# Substitutions in a minibinder against a Eubacteriales transcriptional regulator

Target, a transcriptional regulator from Eubacteriales (possibly a single domain): MKHNEQSQQTKQALSEALKAMMKKKPLNKITVRELVEDCGVNRKTFYYHFEDIFSLLKWTLDQEAMCMFGKYDLVSQRRDAVDFALDYISSNHDILHNIVHSIGRSELSRYFYNDIYEPIHKLVCEAVKKHSVTAEDSYQVFLSRFLTEAIAGILLDCIERDMGDRKKLAEYIAATITGAILGSLGVSK

Starting binder, 67 residues: GEEAEFRRVLRPVLALARREGRRRRRFRNPIRRTFYLYRLFYRYLRRNGYGYREIDRLMDLLEDRYQ

Computed backbone of the complex, before any changes:
């Protein structure tokens, strides 16, 4: 639909303008006036699409989450998925750092929680099936939540600090996920 | 003038923002409170028959004040 494509193009343009400005200054210094001027639109157009700059930020984070978590299947391509997430954080460090300092770790973590939890829970469930393990559903959920909190914390630390050797960190994360799941389920190896 | 009109609009909008903020305990973040104020101010102007050029001028004053 042509209207739908133009609406999406406008949202994307506003999102790209927001990201570009966040590389230069804190979120609280960004105004609707300068966003619409940069995009060649007006305040009416902005408020037609978004209630405020925070709504635009949330839309932007949805698009970025799809980019960050959607490329690789964690069940079959675990190392590649972790590598891609860390590469994404490194490539977008200025923007992500601005976001964390603007809305805080807790709010950002809550926003991405399900994007981490769902694939981890799938991994846990697949490990139960693959190894024919008897594990209560409540324990599978607990293990999934435990790992999700740990991974979210590590990713937030990567956003706020230098992550060091990115490839080695990815190796540690992938190996730890695997070892923790198998060990917690009582599976050898 | 424009400054007087700005103050006349700002007073009731701030009162509304305080009332809504008390109901929505999630506005502890000052950046979120400021963006909410911009939204309320814009909506107030739209509901009260302001033209878009006039809205832009008053919104500029608001954004300059709270930037």
């Amino acid at each position: 639909m042509k209207h739908n494509e133009q609406s999406q193009q406008t949202k994307q343009a506003l999102s790209e303008a927001l990201k570009a400005m966040m590389k230069k200054k804190p979120l609280n210094k960004i105004t609707v006036r300068e966003l619409v001027e940069d995009c060649g639109v007006n305040r009416k157009t902005f408020y037609y699409h978004f209630e405020d700059i925070f709504s635009l930020l949330k839309w932007t984070l949805d698009q970025e989450a799809m980019c960050m978590f959607g490329k690789y299947d964690l069940v079959s391509q675990r190392r590649d998925a972790v590598d891609f997430a860390l590469d994404y954080i490194s490539s977008n460090h200025d923007i992500l750092h601005n976001i964390v300092h603007s809305i805080g770790r807790s709010e950002l973590s809550r926003y991405f929680y399900n994007d981490i939890y769902e694939p981890i829970h799938k991994l846990v469930c697949e490990a139960v099936k693959k190894h024919s393990v008897t594990a209560e559903d409540s324990y599978q959920v607990f293990l999934s939540r435990f790992l999700t909190e740990a991974i979210a914390g590590i990713l937030l630390d990567c956003i706020e600090r230098d992550m060091g050797d990115r490839k080695k960190l990815a190796e540690y994360i992938a190996a730890t996920i695997t070892g923790a799941i198998l060990g917690s389920l009582g599976v050898s190896k | 003038g424009e400054e007087a009109e700005f103050r006349r609009v700002l007073r009731p909008v701030l009162a509304l923002a305080r009332r809504e903020g008390r109901r929505r305990r999630r506005f502890r973040n000052p950046i979120r409170r400021t963006f909410y104020l911009y939204r309320l101010f814009y909506r107030y102007l739209r509901r009260n028959g302001y033209g878009y050029r006039e809205i832009d001028r008053l919104m500029d004053l608001l954004e300059d004040r709270y930037q």

In the starting complex, the binder's second helix covers a largely nonpolar patch that includes target Leu27, Ile53 and Phe54, with acidic Glu51 and Glu107 at its margins. The third helix faces a basic surface formed by target Arg33, Arg43 and Lys44. All structures and outcomes here are computational predictions, untested by experiment.

Each design is made from, and compared with, the best one so far, called the template. Substitutions always refer to the binder.

## Design 1: R39F + E63Y

The R39F + E63Y design scores far below the template. In the template, binder Arg39 on the second helix forms a salt bridge with target Glu51. Binder Glu63 on the third helix pairs with target Arg43, rests against Thr31 and hydrogen-bonds to the backbone of Arg33.

With aromatic rings at both positions, the binder has no reliable predicted placement. Neither ring can replace a salt bridge, which is a plausible cause, although the two effects cannot be separated.

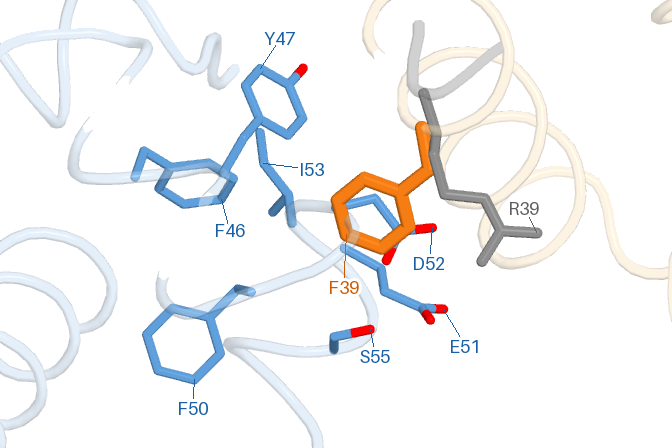
R39F, overlaid on the template's pose near target Tyr47, Glu51 and Asp52, with the old side chain in gray, the new one in orange and target residues in blue. Here and below, any dashes link polar atoms that lie close in one sampled model; only those that persist from model to model count as bonds in the text.

## Design 2: M59F

M59F also falls far below the template. Binder Met59, on the third helix, lies against target Arg43, and with phenylalanine there the model cannot settle on a docked arrangement. An aromatic ring can stack favorably on arginine, but it needs room. Methionine is flexible, and the rigid ring may not fit where it does.

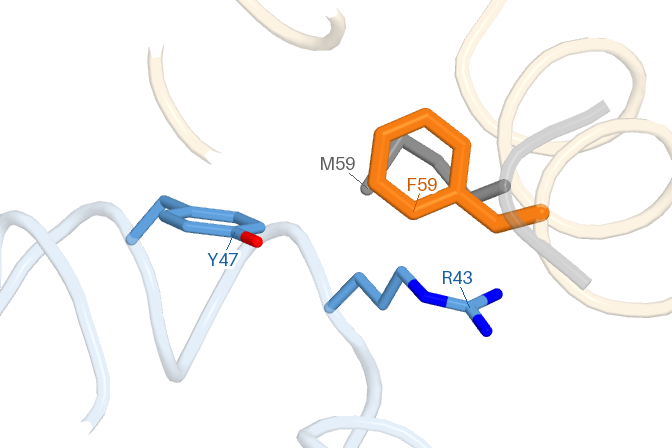
M59F beside target Arg43 and Tyr47.

## Design 3: M59S

M59S scores far above the template and takes its place. Serine touches target Arg43 just as methionine does, and the new contacts arise elsewhere. Binder Arg39 now reaches target Tyr47, while binder Glu63 meets target Val32 and hydrogen-bonds to its backbone.

A reasonable inference is that the shorter side chain lets the binder seat more closely around Arg43. This would also account for the result with phenylalanine. Ser59 is carried forward.

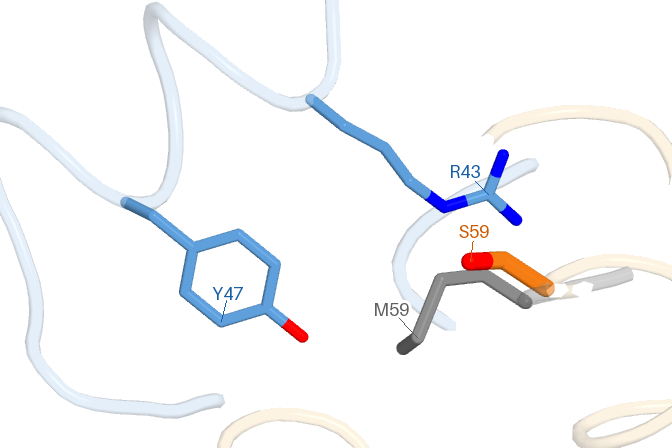
M59S with target Arg43 and Tyr47.

## Design 4: R39V + D56E

Combining R39V and D56E puts the design far below the template. Binder Arg39 had contacted target Tyr47 and paired with Glu51, while binder Asp56, on the third helix, had held target Arg43 through a salt bridge and a backbone hydrogen bond.

The new complex is too uncertain for its contacts to be read. Valine is short and uncharged, and glutamate keeps the charge of aspartate but carries it farther out. Either could disturb the pairing.

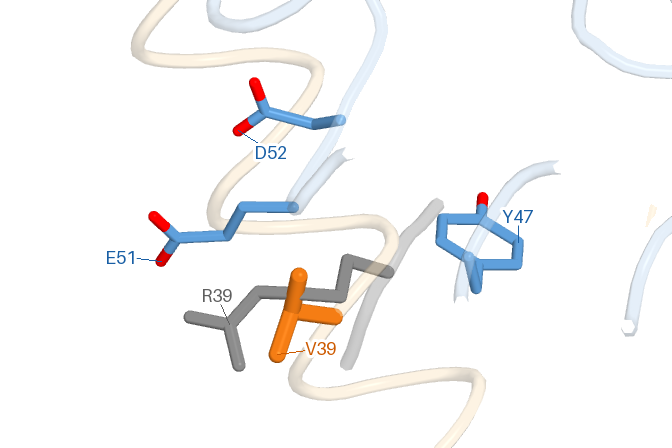
R39V, superimposed on the template's pose, with target Tyr47, Glu51 and Asp52.

## Design 5: F27Y

F27Y scores about level with the template, which is retained. Binder position 27 lies in the loop before the second helix, and neither phenylalanine nor tyrosine there makes lasting contact with the target. The added hydroxyl appears to have nothing to act on.

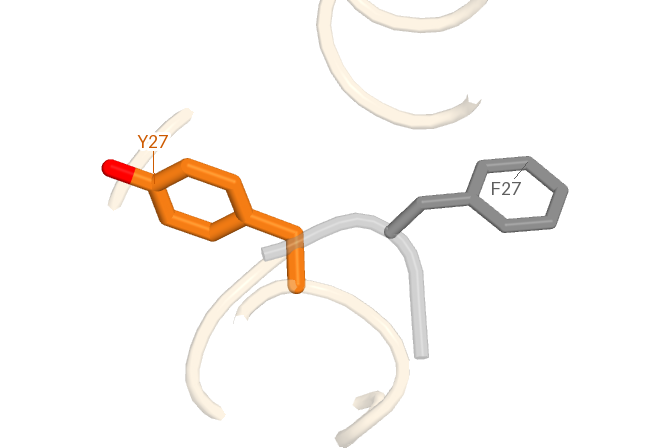
F27Y, with no target residue near enough to be drawn.

## Design 6: N29H + E63S

With N29H + E63S, the design drops far below the template. Binder Asn29, a loop residue, only grazes target Ser102 and Ile103 in the template. Binder Glu63 is much more involved, touching target Thr31 and Val32, bonding to the backbone of Val32 and Arg33, and pairing with Arg43.

No dependable binding mode is predicted after the change. Serine lacks both the reach and the charge of glutamate, making E63S the likelier cause, but the histidine may contribute.

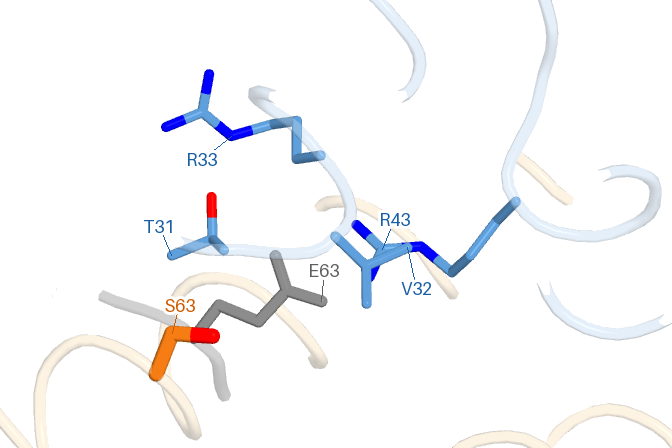
E63S among target Thr31, Val32, Arg33 and Arg43.

## Design 7: S59W + D64E

S59W + D64E scores far below the template. The contact of binder Ser59 with target Arg43, and the salt bridge from binder Asp64 to target Arg33, give way to a complex of uncertain geometry. Tryptophan probably crowds Arg43, as phenylalanine seems to do. D64E preserves the charge on the third helix, but its own effect is unknown.

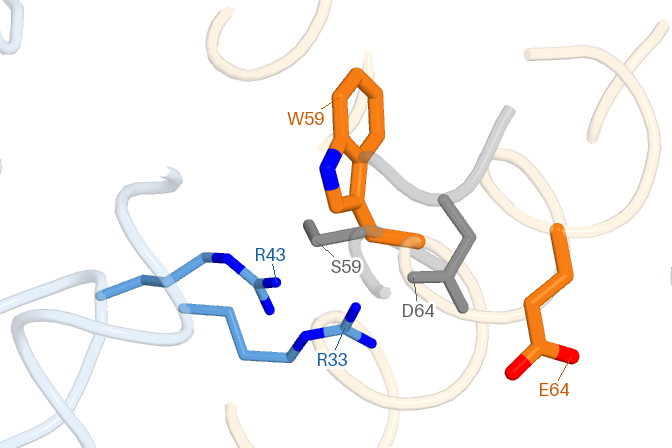
S59W and D64E with target Arg33 and Arg43.

## Design 8: F35I + E63S

The pair F35I + E63S lands far below the template. Binder Phe35, on the second helix, had covered target Leu27, Asp52, Ile53 and Phe54, and the model now finds no convincing way to dock the binder.

Isoleucine is nonpolar but smaller, and may leave this patch underfilled. However, E63S again removes the carboxylate that engages target Arg43 and the nearby backbone, so the result says little about isoleucine alone.

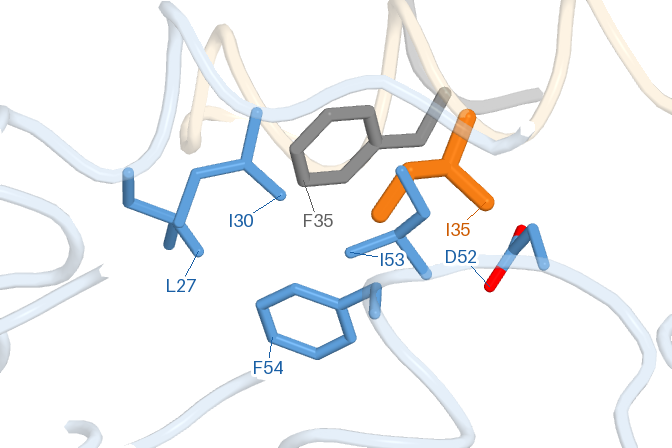
F35I, placed on the template's pose, near target Leu27, Asp52, Ile53 and Phe54.

## Design 9: S59T

S59T scores below the template. Threonine maintains the contact with target Arg43, but binder Glu63 no longer rests against target Val32. Threonine differs from serine by only a methyl group, so the space here appears tight. Its branch close to the backbone is also less favorable in a helix, which may add to the cost.

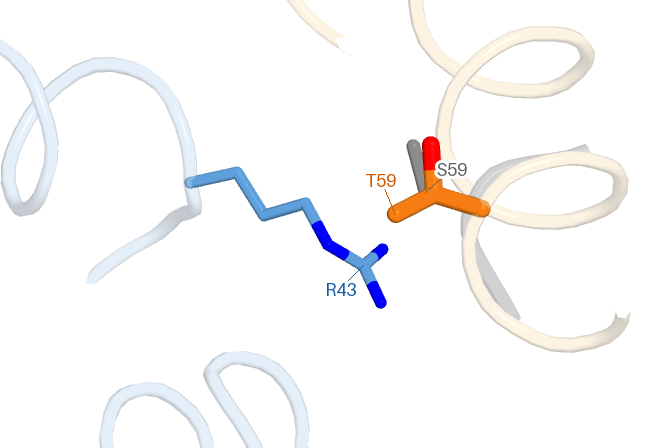
S59T next to target Arg43.

## Design 10: F35K + I55L

Together, F35K and I55L score far below the template. The ring of binder Phe35 had lain across target Leu27, Asp52, Ile53 and Phe54, whereas binder Ile55, on the third helix, had no persistent target partner. The new design cannot be placed with confidence.

Lysine is the stronger suspect because it brings a charge onto a mostly nonpolar surface, even with Asp52 nearby. An effect of Leu55 on the binder's own fold cannot be excluded.

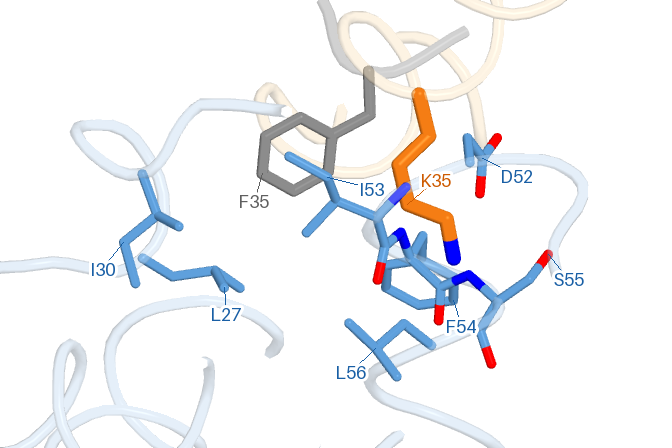
F35K, overlaid on the template's pose, near target Leu27, Ile30, Asp52, Ile53 and Phe54.

## Design 11: Q67P

Q67P comes in below the template. Gln67, the binder's last residue, hydrogen-bonds to the backbone of target Lys29 and lies against Lys29 and Thr31. Proline loses these contacts and only brushes target Asn28. It has no hydrogen-bond donor and restricts the backbone, so it probably cannot hold the end of the chain against the target in the same way.

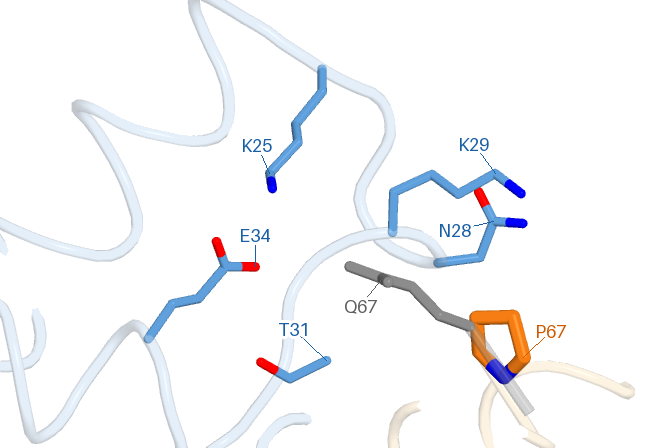
Q67P near target Asn28, Lys29 and Thr31.

## Design 12: I31F

The I31F design scores below the template. Binder Ile31, early in the second helix, touches target Leu27, Asn28 and Ser102. Phenylalanine keeps the latter two but loses Leu27.

Binder Asn29 gains contact with target Ile103, including a hydrogen bond to its backbone, while binder Gln67 loses its hydrogen bond to target Lys29 and its contact with Thr31. The larger ring seems to shift the binder, giving up more than it gains.

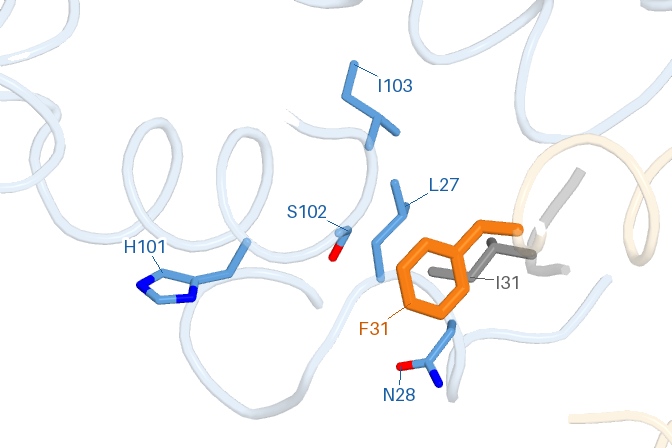
I31F with target Leu27, Asn28, Ser102 and Ile103.

## Design 13: R32F + F35W

R32F + F35W scores above the template and replaces it. On the second helix, binder Arg32 had touched target Phe54 and paired with Glu107. Phe32 gives up that salt bridge but lies against Phe54, Ile103 and Glu107. Binder Trp35 keeps the contacts of phenylalanine with target Leu27, Asp52, Ile53 and Phe54, and also extends to Ile103.

Binder Arg26, in the preceding loop, now meets target Phe54 and takes over the salt bridge to Glu107. There are apparent costs: binder Arg25 approaches the like charge of target Arg110, and binder Glu63 and Gln67 lose their hydrogen bonds to the backbone of target Val32 and Lys29, respectively.

Broader nonpolar coverage, with Glu107 still paired, plausibly outweighs these losses. Both substitutions are carried forward, and neither can be credited alone.

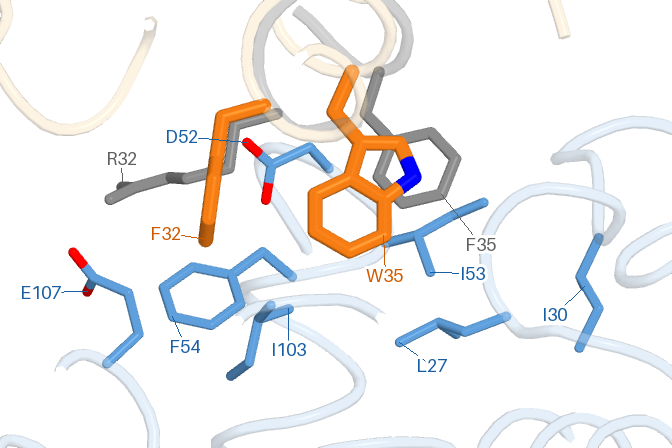
R32F and F35W with target Leu27, Ile53, Phe54, Ile103 and Glu107.

## Design 14: R39E + Q67E

R39E + Q67E places the design below the template. Binder Glu39 touches target Tyr47 and Glu51, but the salt bridge made by arginine is replaced by a negative charge close to acidic Glu51 and Asp52. Binder Glu67 loses the contact glutamine had with target Thr31 and only skims Asn28 and Lys29. Charge repulsion and a looser chain end could each contribute.

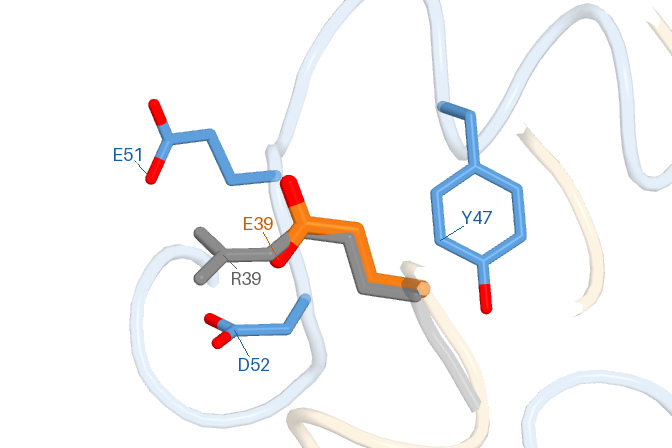
R39E facing target Tyr47, Glu51 and Asp52.

## Design 15: Y38A + D60E

Y38A + D60E scores far below the template. Binder Tyr38, on the second helix, had made slight contact with target Thr31, Val32 and Tyr47, and alanine retains only a light touch on Tyr47. Binder Asp60, on the third helix, had paired with both target Arg33 and Arg43, whereas Glu60 pairs with Arg33 alone.

Elsewhere, binder Asn29 loses its hydrogen bond to target Ser102, Ile31 its contact with Leu27, and Arg39 its salt bridge to Glu51. Binder Arg46 comes near the like charge of target Lys44, although binder Gln67 regains its hydrogen bond to target Lys29. Such scattered changes suggest that the whole binder shifts, whether from the missing ring, the longer acid or both.

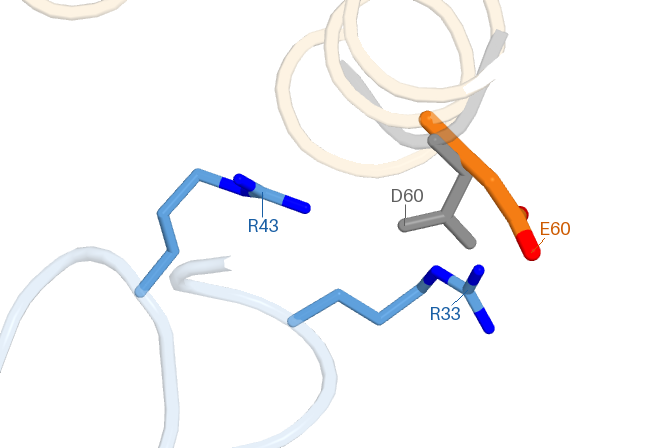
D60E with target Arg33 and Arg43.

## Design 16: S59Y

S59Y finishes far below the template. Where binder Ser59 sat against target Arg43, tyrosine leaves the docking unresolved. Tyrosine has a hydroxyl, as serine does, so the result points to size as the problem, in agreement with the other substitutions at this position.

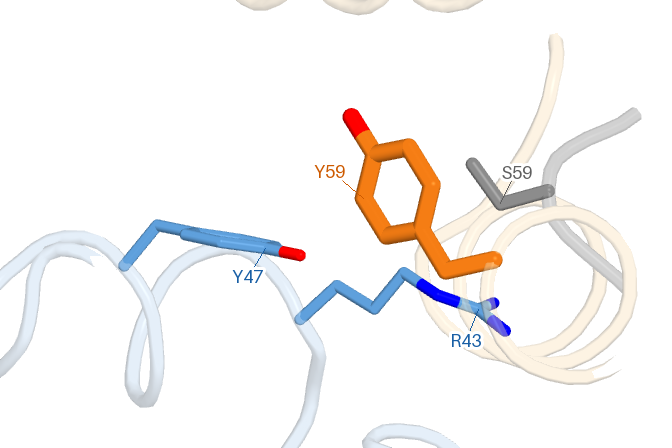
S59Y, superimposed on the template's pose, with target Arg43 and Tyr47.

## The final design

The best design overall is design 13, which carries R32F + F35W + M59S. It scores far above the starting binder, and its interface is predicted with confidence.

Final binder: GEEAEFRRVLRPVLALARREGRRRRRFRNPIFRTWYLYRLFYRYLRRNGYGYREIDRLSDLLEDRYQ

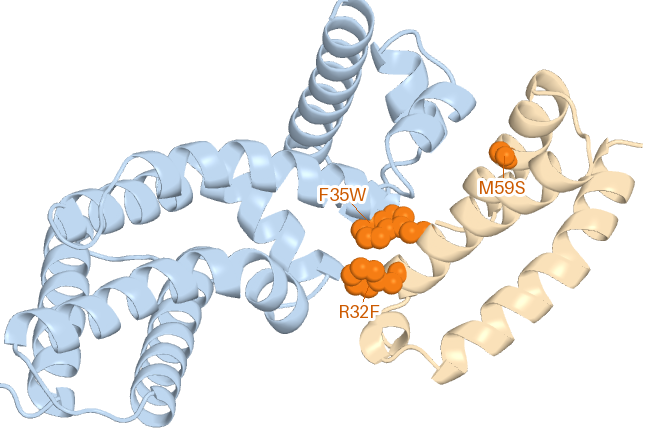
The final complex, with the target in pale blue, the binder in pale orange and the side chains that differ from the start as orange spheres.

## What the target asks of a binder

On the second helix, the predictions favor broad aromatic cover of target Leu27, Ile53, Phe54 and Ile103, supplied by binder Phe32 and Trp35 together. Binder position 31 does better with isoleucine than with phenylalanine. Positive charges suit the acidic margins, where binder Arg39 pairs with target Glu51, and the loop residues Arg25 and Arg26 pair with Glu107.

On the third helix, the predictions favor acids around target Arg33 and Arg43, namely binder Asp56, Asp60, Glu63 and Asp64. Among them, position 59 needs a small side chain, and serine is the best of those tried. Binder Tyr42 and Tyr52 add contacts with target Tyr47 and Lys44, respectively, and glutamine at the binder's end is preferred to proline.

The clearest thing to avoid is bulk at binder position 59. The predictions also argue against removing the charge at 39 or 63, lengthening the acids, or putting a smaller or charged side chain at 35. These last cautions are less certain, because each rests on designs with two substitutions.